# Design review: a minibinder against a Nitrospirota guanylate cyclase domain-containing protein

The starting design was a 79-residue minibinder that laid two helices against a largely helical face of its target, a guanylate cyclase domain-containing protein from Nitrospirota. All structures and binding outcomes here were predicted by computer, and none was measured.

Target sequence, possibly a single domain of the protein: MANESKFLCYLDILGFKNRIADDDFKRCYEKIGDNIQAYNFADKIYVISDSIVIISENFSDVVNNSFAIYSDALGQGLFLRGGITKGQINKLPVVQETDNKIVIPYLGEAYLAAYKLEENINCAAICIDQETYDGLQDGDKKLIFSYKELFPKDDIKKEKLFLISDMYNNYSVPRTILFKISEQINHLSKHDLLKFMDTFFLYYRVMREKHKDTNNVKTYHTWWINILDRLSKNA

Starting binder: MSKFSEEEMEILLKLLSKFREFVDVMKGDSEDARERYKEALKKLKELIERGLESSPENRKFLEENKKFVEEEEEELEKR

In silico complex, binder last:
Amino acid sequence: MANESKFLCYLDILGFKNRIADDDFKRCYEKIGDNIQAYNFADKIYVISDSIVIISENFSDVVNNSFAIYSDALGQGLFLRGGITKGQINKLPVVQETDNKIVIPYLGEAYLAAYKLEENINCAAICIDQETYDGLQDGDKKLIFSYKELFPKDDIKKEKLFLISDMYNNYSVPRTILFKISEQINHLSKHDLLKFMDTFFLYYRVMREKHKDTNNVKTYHTWWINILDRLSKNA
Amino acid sequence: MSKFSEEEMEILLKLLSKFREFVDVMKGDSEDARERYKEALKKLKELIERGLESSPENRKFLEENKKFVEEEEEELEKR
């Protein structure tokens, strides 16, 4: 059976562990699950704690489903990060459920690879590993941006490949991300600010330079000035 | 003036690494954008000086960015 290799996206909800006791967060989290159940996905989706796993035979489907879920999460005020890999998926046994037992099986090598890829992301974006990228058709590669090409002056050790939009070039997610980061700038801890700096620079660079979206110019100025003010200790 | 923490230094270094890549956005074309750019340069220069006191290992990078900021300040003083 040579066709057991599939695309897997692993998504992580940022700040889940620190927010699990928050009733508003619990309500937002439950709405994401409800919306996932309402979607007519052709593929398997697993929601396990702070993790959402999407499995599809097609790259376009894994991308579109991932961004549909990300769009819903943003509507709930939640940021995601993730990793897409292609690899072996174990035959998906049914979640085994009785009154007192639930068994969720190991999903395979693609899950581990996507999890490791997501663990190494330092921004709220969706990455793809090099091996999976190399196997994509040229049309699909146009949706993927190289960090080294976007920021050639930033001497990073390992290339990072990012997906910014769904297959329909719907940039509402990146626009919403830029807007929501700008709203939160003064409330973020310094630790979280580092994460959102990388996120903002990535999405802003792609939207402004590759897609000629000038709507974000004022947002960039405000964001930049606020960071300077945070560092200068102007309370 | 107190030294930057490790997180504050990391924020400054990341900001500087991206500053030159977005100069055209910071400058803009309007008089309002020019005034905001002047203020940003002044604040950035103060932060670089504090960074030099906080992180000797980053001296070369910080001095290069200080020179760039000073050159931009001089350019804005010309008509």
């Amino acid at each position: 059976m040579a066709n057991e290799s599939k695309f897997l996206c692993y998504l992580d909800i940022l700040g889940f562990k620190n927010r699990i006791a928050d009733d508003d967060f619990k309500r937002c989290y439950e709405k994401i699950g409800d919306n996932i159940q309402a979607y007519n996905f052709a593929d398997k989706i697993y929601v396990i704690s702070d993790s959402i796993v999407i499995i599809s035979e097609n790259f376009s489907d894994v991308v579109n489903n991932s961004f549909a879920i990300y769009s819903d999460a943003l509507g709930q005020g939640l940021f995601l990060r993730g990793g897409i890999t292609k690899g072996q998926i174990n035959k998906l046994p049914v979640v085994q459920e009785t009154d007192n037992k639930i068994v969720i099986p190991y999903l395979g090598e693609a899950y581990l690879a996507a999890y490791k890829l997501e663990e190494n992301i330092n921004c709220a974006a969706i990455c793809i590993d090099q091996e999976t990228y190399d196997g994509l058709q040229d049309g699909d590669k146009k949706l993927i941006f190289s960090y080294k090409e976007l920021f050639p002056k930033d001497d990073i050790k390992k290339e990072k490949l990012f997906l910014i939009s769904d297959m329909y070039n719907n940039y509402s997610v990146p626009r919403t991300i830029l807007f929501k980061i700008s709203e939160q700038i003064n409330h973020l801890s310094k630790h979280d600010l580092l994460k959102f700096m990388d996120t903002f620079f990535l999405y802003y660079r792609v939207m402004r330079e590759k897609h000629k979206d000038t709507n974000n110019v004022k947002t960039y100025h405000t964001w930049w000035i606020n960071i300077l003010d945070r560092l200068s200790k102007n309370a | 003036m107190s030294k930057f923490s490790e997180e504050e230094m990391e924020i400054l270094l990341k900001l500087l690494s991206k500053f030159r890549e977005f100069v055209d956005v910071m400058k803009g074309d309007s008089e309002d954008a020019r005034e905001r750019y002047k203020e940003a340069l002044k604040k950035l220069k103060e932060l670089i000086e504090r960074g030099l006191e906080s992180s000797p290992e980053n001296r070369k990078f910080l001095e290069e960015n200080k020179k760039f900021v000073e050159e931009e300040e001089e350019e804005l003083e010309k008509r």

Helix 1 made most of the contacts. Its I11, L15, F19, F22 and M26 covered a hydrophobic stretch of the target that included L194, M197, Y204, Y220 and W224, with salt bridges along the edges. Helix 2 touched more lightly, through K43, L47 and R50.

Each trial made one substitution in the parent, the best design at that point. Residues numbered above 79 always belong to the target, and the others to the binder.

## Trial 1: K43Y

For binding to the target, K43Y was predicted to be detrimental. The lysine on helix 2 had formed a salt bridge with target D229. Tyrosine hydrogen-bonded to that aspartate and packed against it, L228 and S232, while binder F22 and V25 lost contact with Y220. The added packing apparently could not make up for the missing charge pair and the shifts elsewhere.

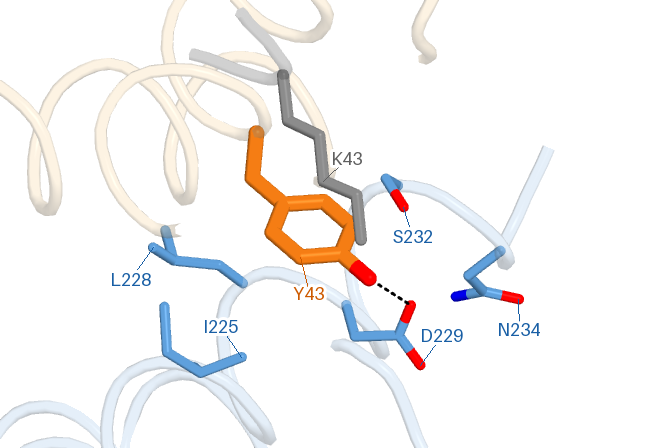
K43Y near target L228, D229 and S232, with the old side chain in gray, the new one in orange and target residues in blue. Here and below, any dashes link polar atoms that lie close in one sampled model; the text goes by what most predictions agree on, which may be fewer bonds.

## Trial 2: K18Y

Carrying K18Y, the binder was essentially unchanged from the parent in predicted binding. Both side chains lay against target F151 and F201 from helix 1. Tyrosine gave up the lysine's salt bridge to D154 and hydrogen bond to Y147, but found a hydrogen bond to D198. The shared packing may have mattered more than the choice of polar partner.

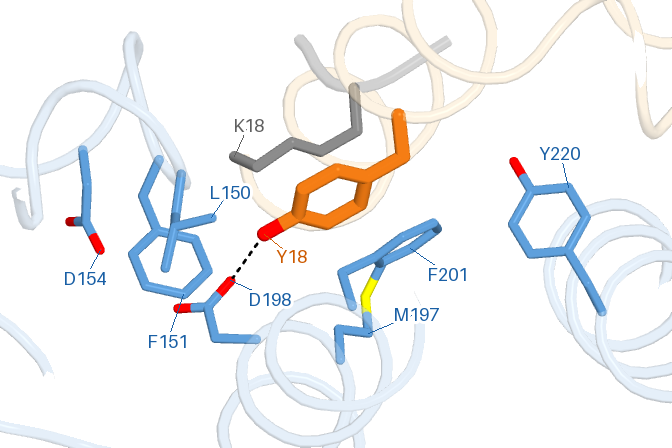
K18Y with target F151, D154, D198 and F201.

## Trial 3: E7I

For this binder, E7I was binding-neutral in the model. Near the start of helix 1, glutamate had rested against target K190, and isoleucine extended that contact to H191 and L194. Extra hydrophobic surface at this end of the interface seemed to be worth little.

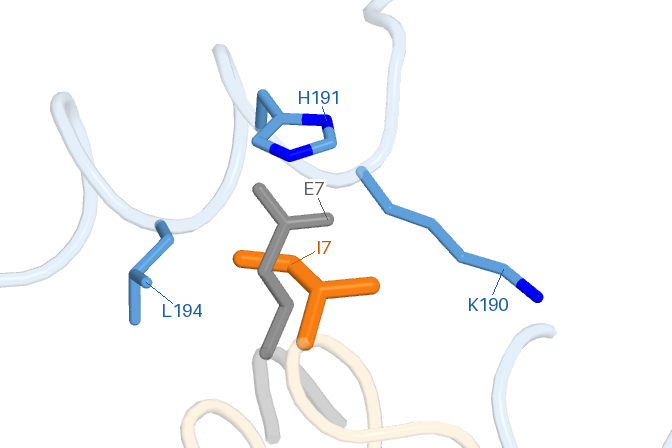
E7I beside target K190, H191 and L194.

## Trial 4: L12I

When L12I was introduced into the parent, predicted binding was weakened. Leucine and isoleucine both only grazed target L231, so the contacts did not explain the loss. Isoleucine's branching close to the backbone may have suited helix 1 or the binder's own packing less well.

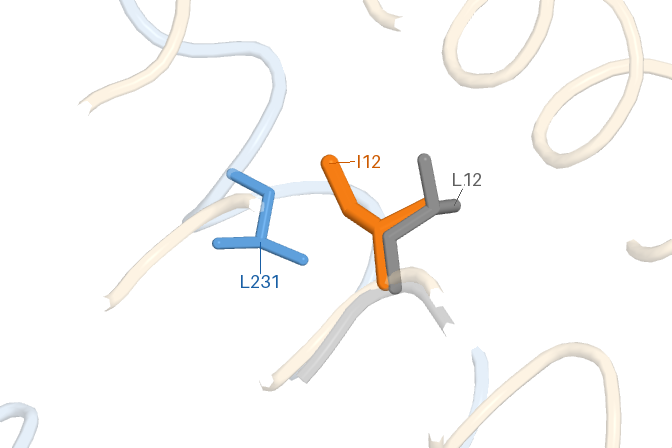
L12I next to target L231.

## Trial 5: E21Y

The modeled complex suggested that E21Y tightened binding. Glutamate, in the later part of helix 1, had touched target F151 and formed a salt bridge with R205. Tyrosine kept contact with both and lay along the target loop from F151 to D154, hydrogen-bonding to the backbone of F151, K153 and D154 and to the D154 side chain. Binder F22 also shifted from F151 and R205 toward F201 and W224.

A ring that could pack against the loop while presenting a hydroxyl to its polar groups probably outweighed the lost salt bridge. E21Y was carried forward into the new parent.

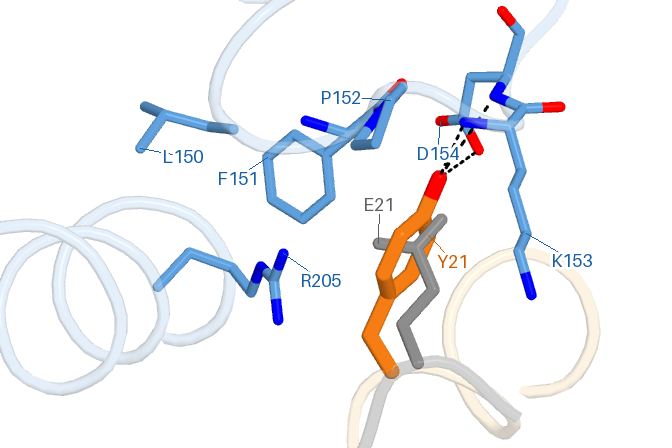
E21Y with target F151, P152, K153, D154 and R205.

## Trial 6: L47F

With L47F, computed binding was likely equal to the parent's. Leucine on helix 2 had packed against target L228 and L231. Phenylalanine retained both and added S232, suggesting that the site had room for a ring but no particular need of one.

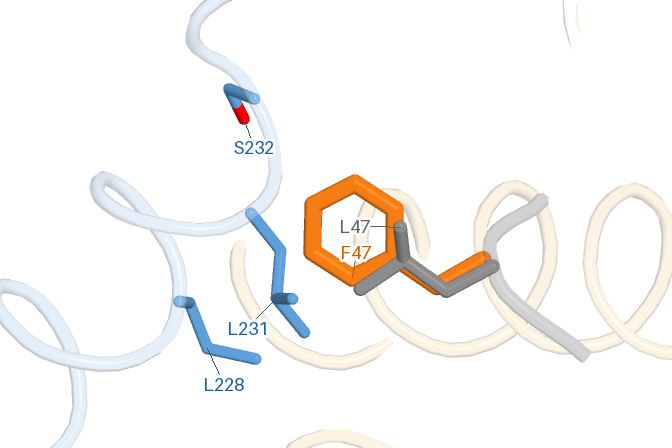
L47F beside target L228, L231 and S232.

## Trial 7: S17E

S17E was predicted to be neutral for binding. Serine on helix 1 had made only glancing contact with target D154, and glutamate put a second negative charge near that aspartate. No penalty was evident, perhaps because the flexible side chain could stay hydrated at the rim of the interface.

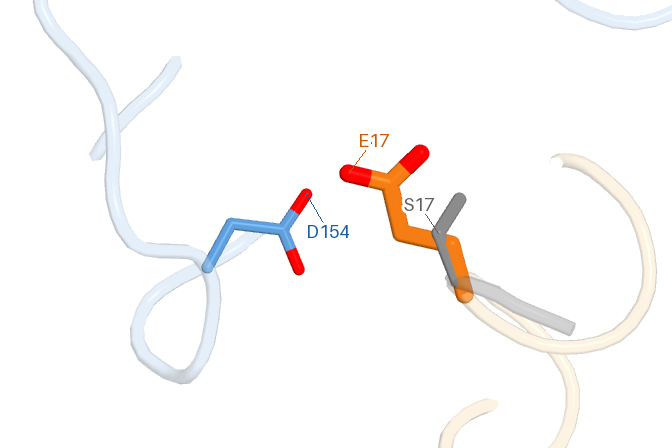
S17E near target D154.

## Trial 8: V25I

The binder carrying V25I was expected to bind about as well as the parent. Near the end of helix 1, valine had touched target Y204, Y220 and H221. Isoleucine kept the two tyrosines and exchanged H221 for R208 and V217, while binder Y21 lost its packing against D154. The extra carbon appeared to redistribute contacts without improving the fit.

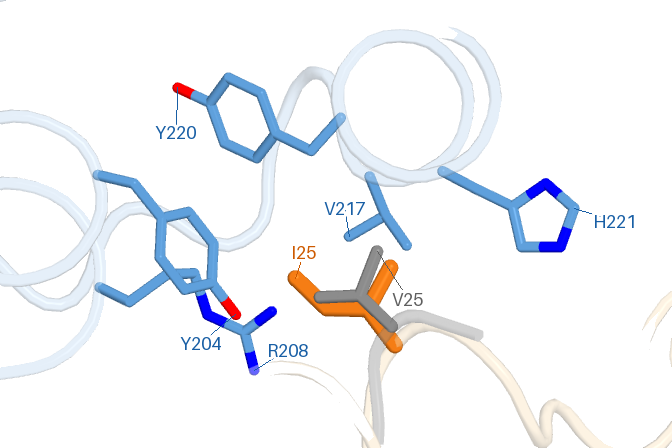
V25I among target Y204, R208, V217, Y220 and H221.

## Trial 9: L15I

L15I neither helped nor hindered modeled binding. Leucine sat in the middle of the hydrophobic face, against target M197, W224, I227 and L228. Isoleucine held all of these except M197, so an aliphatic side chain of the same size seemed sufficient. The same exchange had been costly at position 12, a reminder that tolerance of a conservative substitution depends on its surroundings.

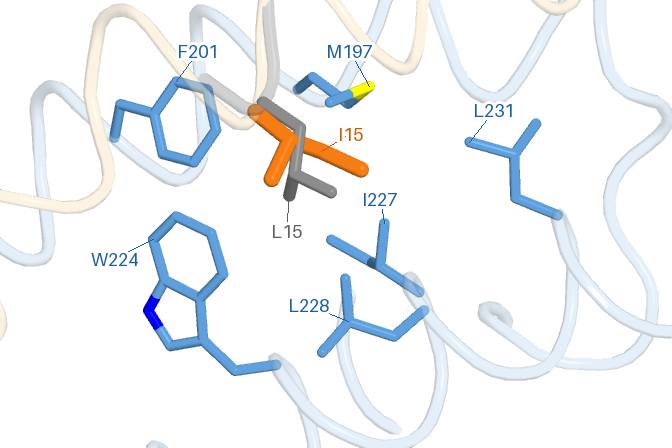
L15I with target M197, W224, I227 and L228.

## Trial 10: E8R

Introducing E8R left predicted binding essentially unchanged. Arginine stayed against target L231 but lost the glutamate's packing and salt bridge with K190. That even a charge reversal was tolerated suggested that this pair, at the start of helix 1, contributed little.

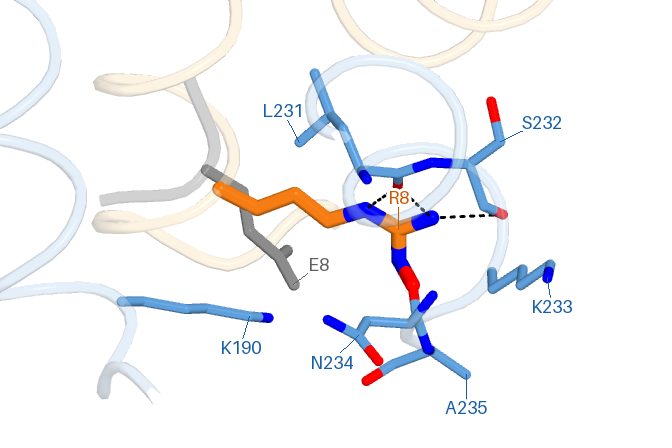
E8R near target K190 and L231.

## Trial 11: I11W

According to the model, I11W loosened binding. Isoleucine on helix 1 had fitted among target K190, L194, M197 and L231. Tryptophan touched all of them and also reached L193, I227 and R230, but farther along the helix Y21 lost contact with P152. The bulky ring may have disturbed the seating of the helix, despite its wider contact.

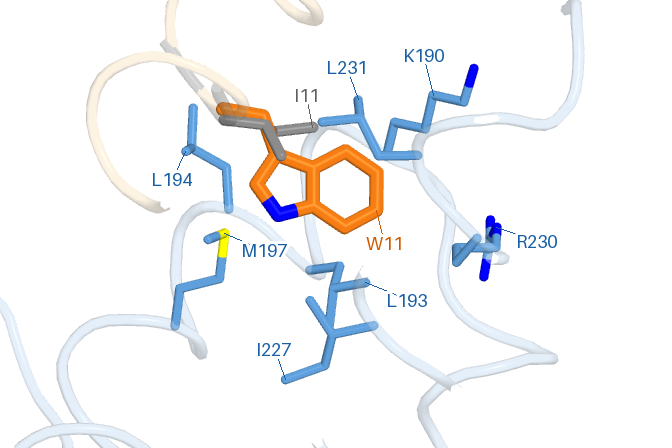
I11W among target K190, L193, L194, M197, I227, R230 and L231.

## Trial 12: R50Q

Predicted binding with R50Q was probably no different from the parent's. In this parent the arginine on helix 2 merely brushed target N234, and glutamine made no lasting contact with the target. There seemed to be little interaction to lose.

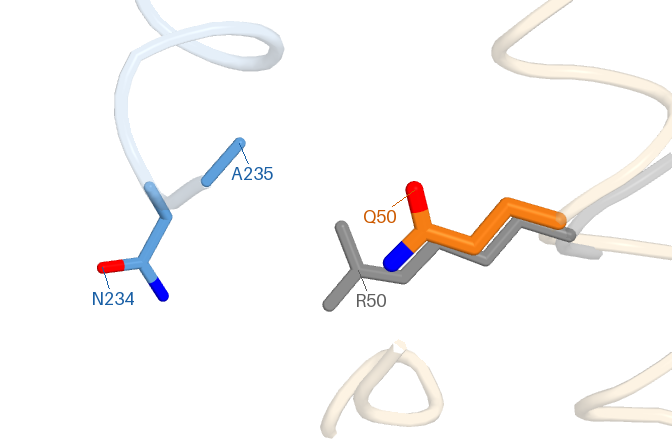
R50Q near target N234 and A235.

## Trial 13: V25Q

For binding to the target, V25Q was computed to be neutral. Glutamine kept the valine's contact with target Y204, lost Y220 and H221, and touched R208. With valine, isoleucine and glutamine performing alike, position 25 looked like a partly exposed site that did not require a hydrophobic side chain.

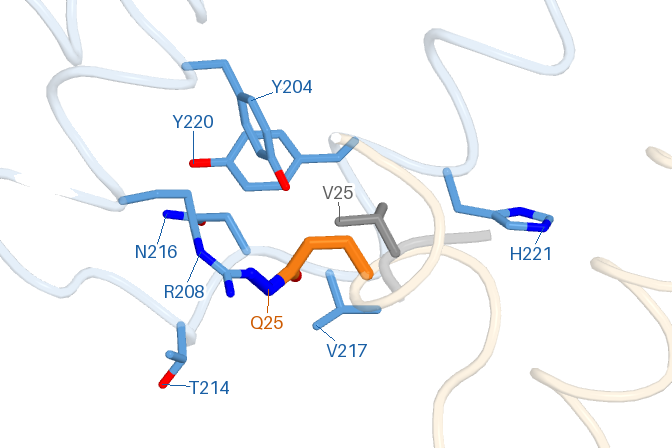
V25Q with target Y204, R208, Y220 and H221.

## Trial 14: L47Q

With L47Q, the binder remained level with the parent in predicted binding. Glutamine lost the leucine's contact with target L228, kept L231 and hydrogen-bonded to S232. Leucine, phenylalanine and glutamine all reached L231, and that modest contact may have been all this position needed to supply.

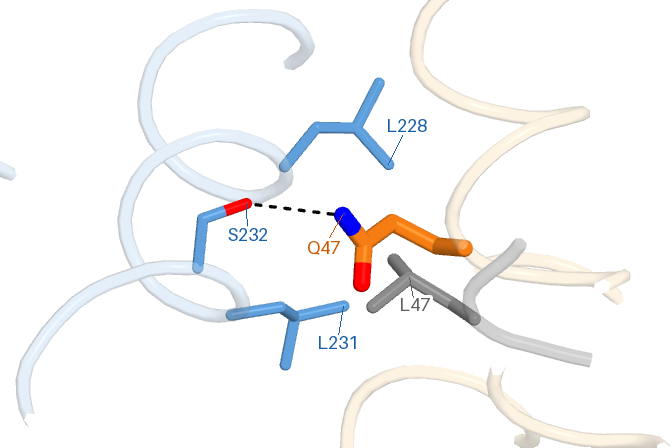
L47Q beside target L228, L231 and S232.

## Trial 15: A40I

For this binder, A40I helped predicted binding by a large margin. The alanine on helix 2 had scarcely reached target I225 and L228. Isoleucine packed against H221, W224 and I225, joining a patch that helix 1 already touched through F19 and M26. Helix 1 gained contacts too: L15 met W223, V25 met R208, and Y21 made a hydrogen bond to Y204 involving the backbone.

The larger side chain probably filled a hydrophobic gap, letting both helices close around W224. A40I joined E21Y in the new parent.

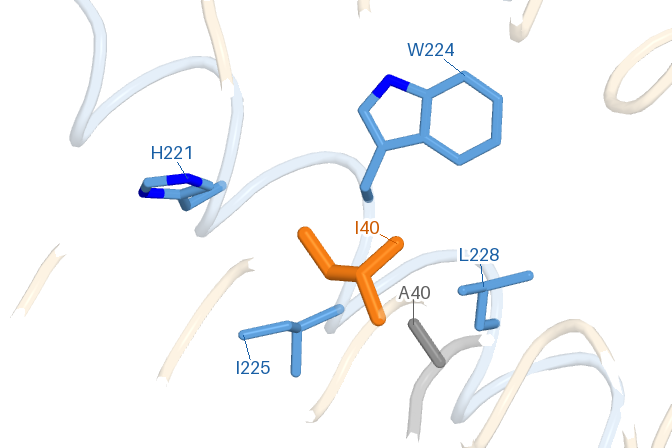
A40I with target H221, W224, I225 and L228.

## Trial 16: S2H

When S2H was introduced, modeled binding stayed about where it was. Serine, in the binder's N-terminal loop, had lightly touched target N234 and A235, and histidine found no steady partner. This meeting of two chain ends appeared to add little.

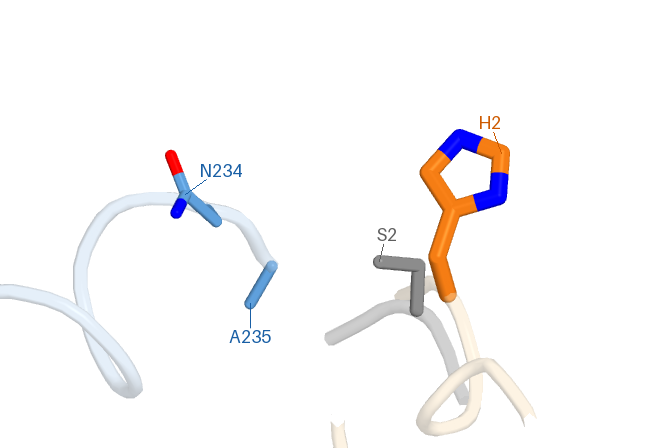
S2H near target N234 and A235.

## Trial 17: Y21S

The modeled complex indicated that Y21S loosened binding. Serine lost the tyrosine's packing and hydrogen bonds along the target's F151 to D154 loop, and was left with a backbone hydrogen bond to R205. A new salt bridge from binder D24 to R205 did not compensate. Serine has a hydroxyl too, but presumably lacked the reach and surface to use the loop. As both serine and glutamate fell short of tyrosine, Y21 was kept.

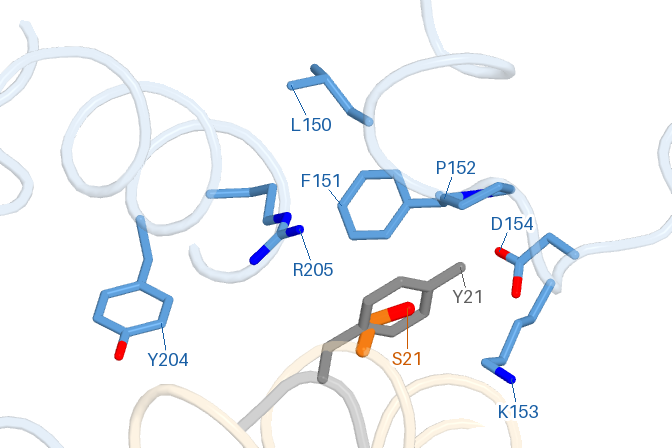
Y21S with target F151, P152, K153, D154 and R205.

## Trial 18: R50Q

In the parent that now carried I40, R50Q again gave computed binding that was likely equal. Arginine had skimmed target L231, S232 and N234, whereas glutamine skimmed only K233. The agreement between two parents supported reading position 50 as peripheral.

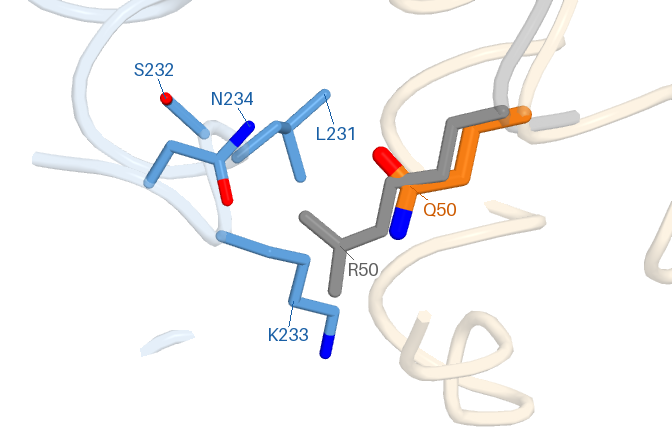
R50Q near target L231, S232, K233 and N234.

## The final design

The best design came from trial 15 and differed from the start only by E21Y and A40I. It was predicted to bind far better than the starting design, and its interface was modeled with confidence.

Final binder: MSKFSEEEMEILLKLLSKFRYFVDVMKGDSEDARERYKEILKKLKELIERGLESSPENRKFLEENKKFVEEEEEELEKR

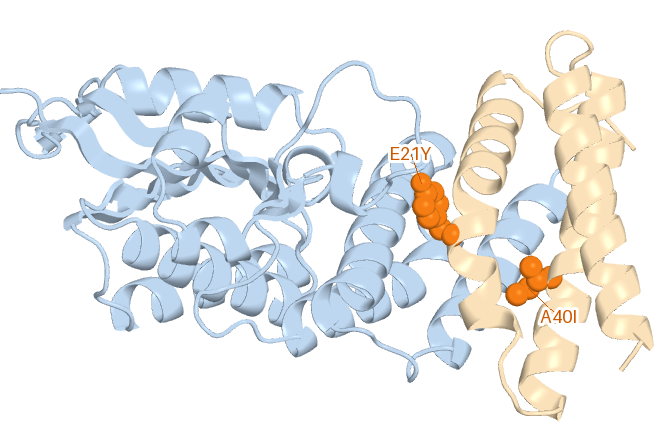
The final complex, with the target in pale blue, the binder in pale orange and the substituted side chains, Y21 and I40, as orange spheres.

## What this target wants from a binder

The predictions favored continuous hydrophobic coverage of the target face around M197, Y220, W224 and L231. Binder I11, L15, F19, F22 and M26 supplied it from helix 1, although F19, F22 and M26 were never varied. Position 11 favored isoleucine over tryptophan, while position 15 accepted leucine or isoleucine.

The largest predicted gain came from a side chain at position 40 that was big and hydrophobic enough to reach target H221, W224 and I225. Position 21 favored tyrosine, able both to pack against and to hydrogen-bond with the F151 to D154 loop. Position 43 did better with a lysine paired to D229, and position 18 could use either lysine or tyrosine against F151 and F201.

The predictions argued against great bulk at 11, isoleucine at 12, a short side chain at 21 or 40, and trading the charge at 43 for a ring. Positions 2, 7, 8, 17, 25, 47 and 50 tolerated the substitutions tried but gained nothing from them. Touching more target residues was not enough in itself: modeled binding improved where a side chain appeared to fill unused space with matching chemistry.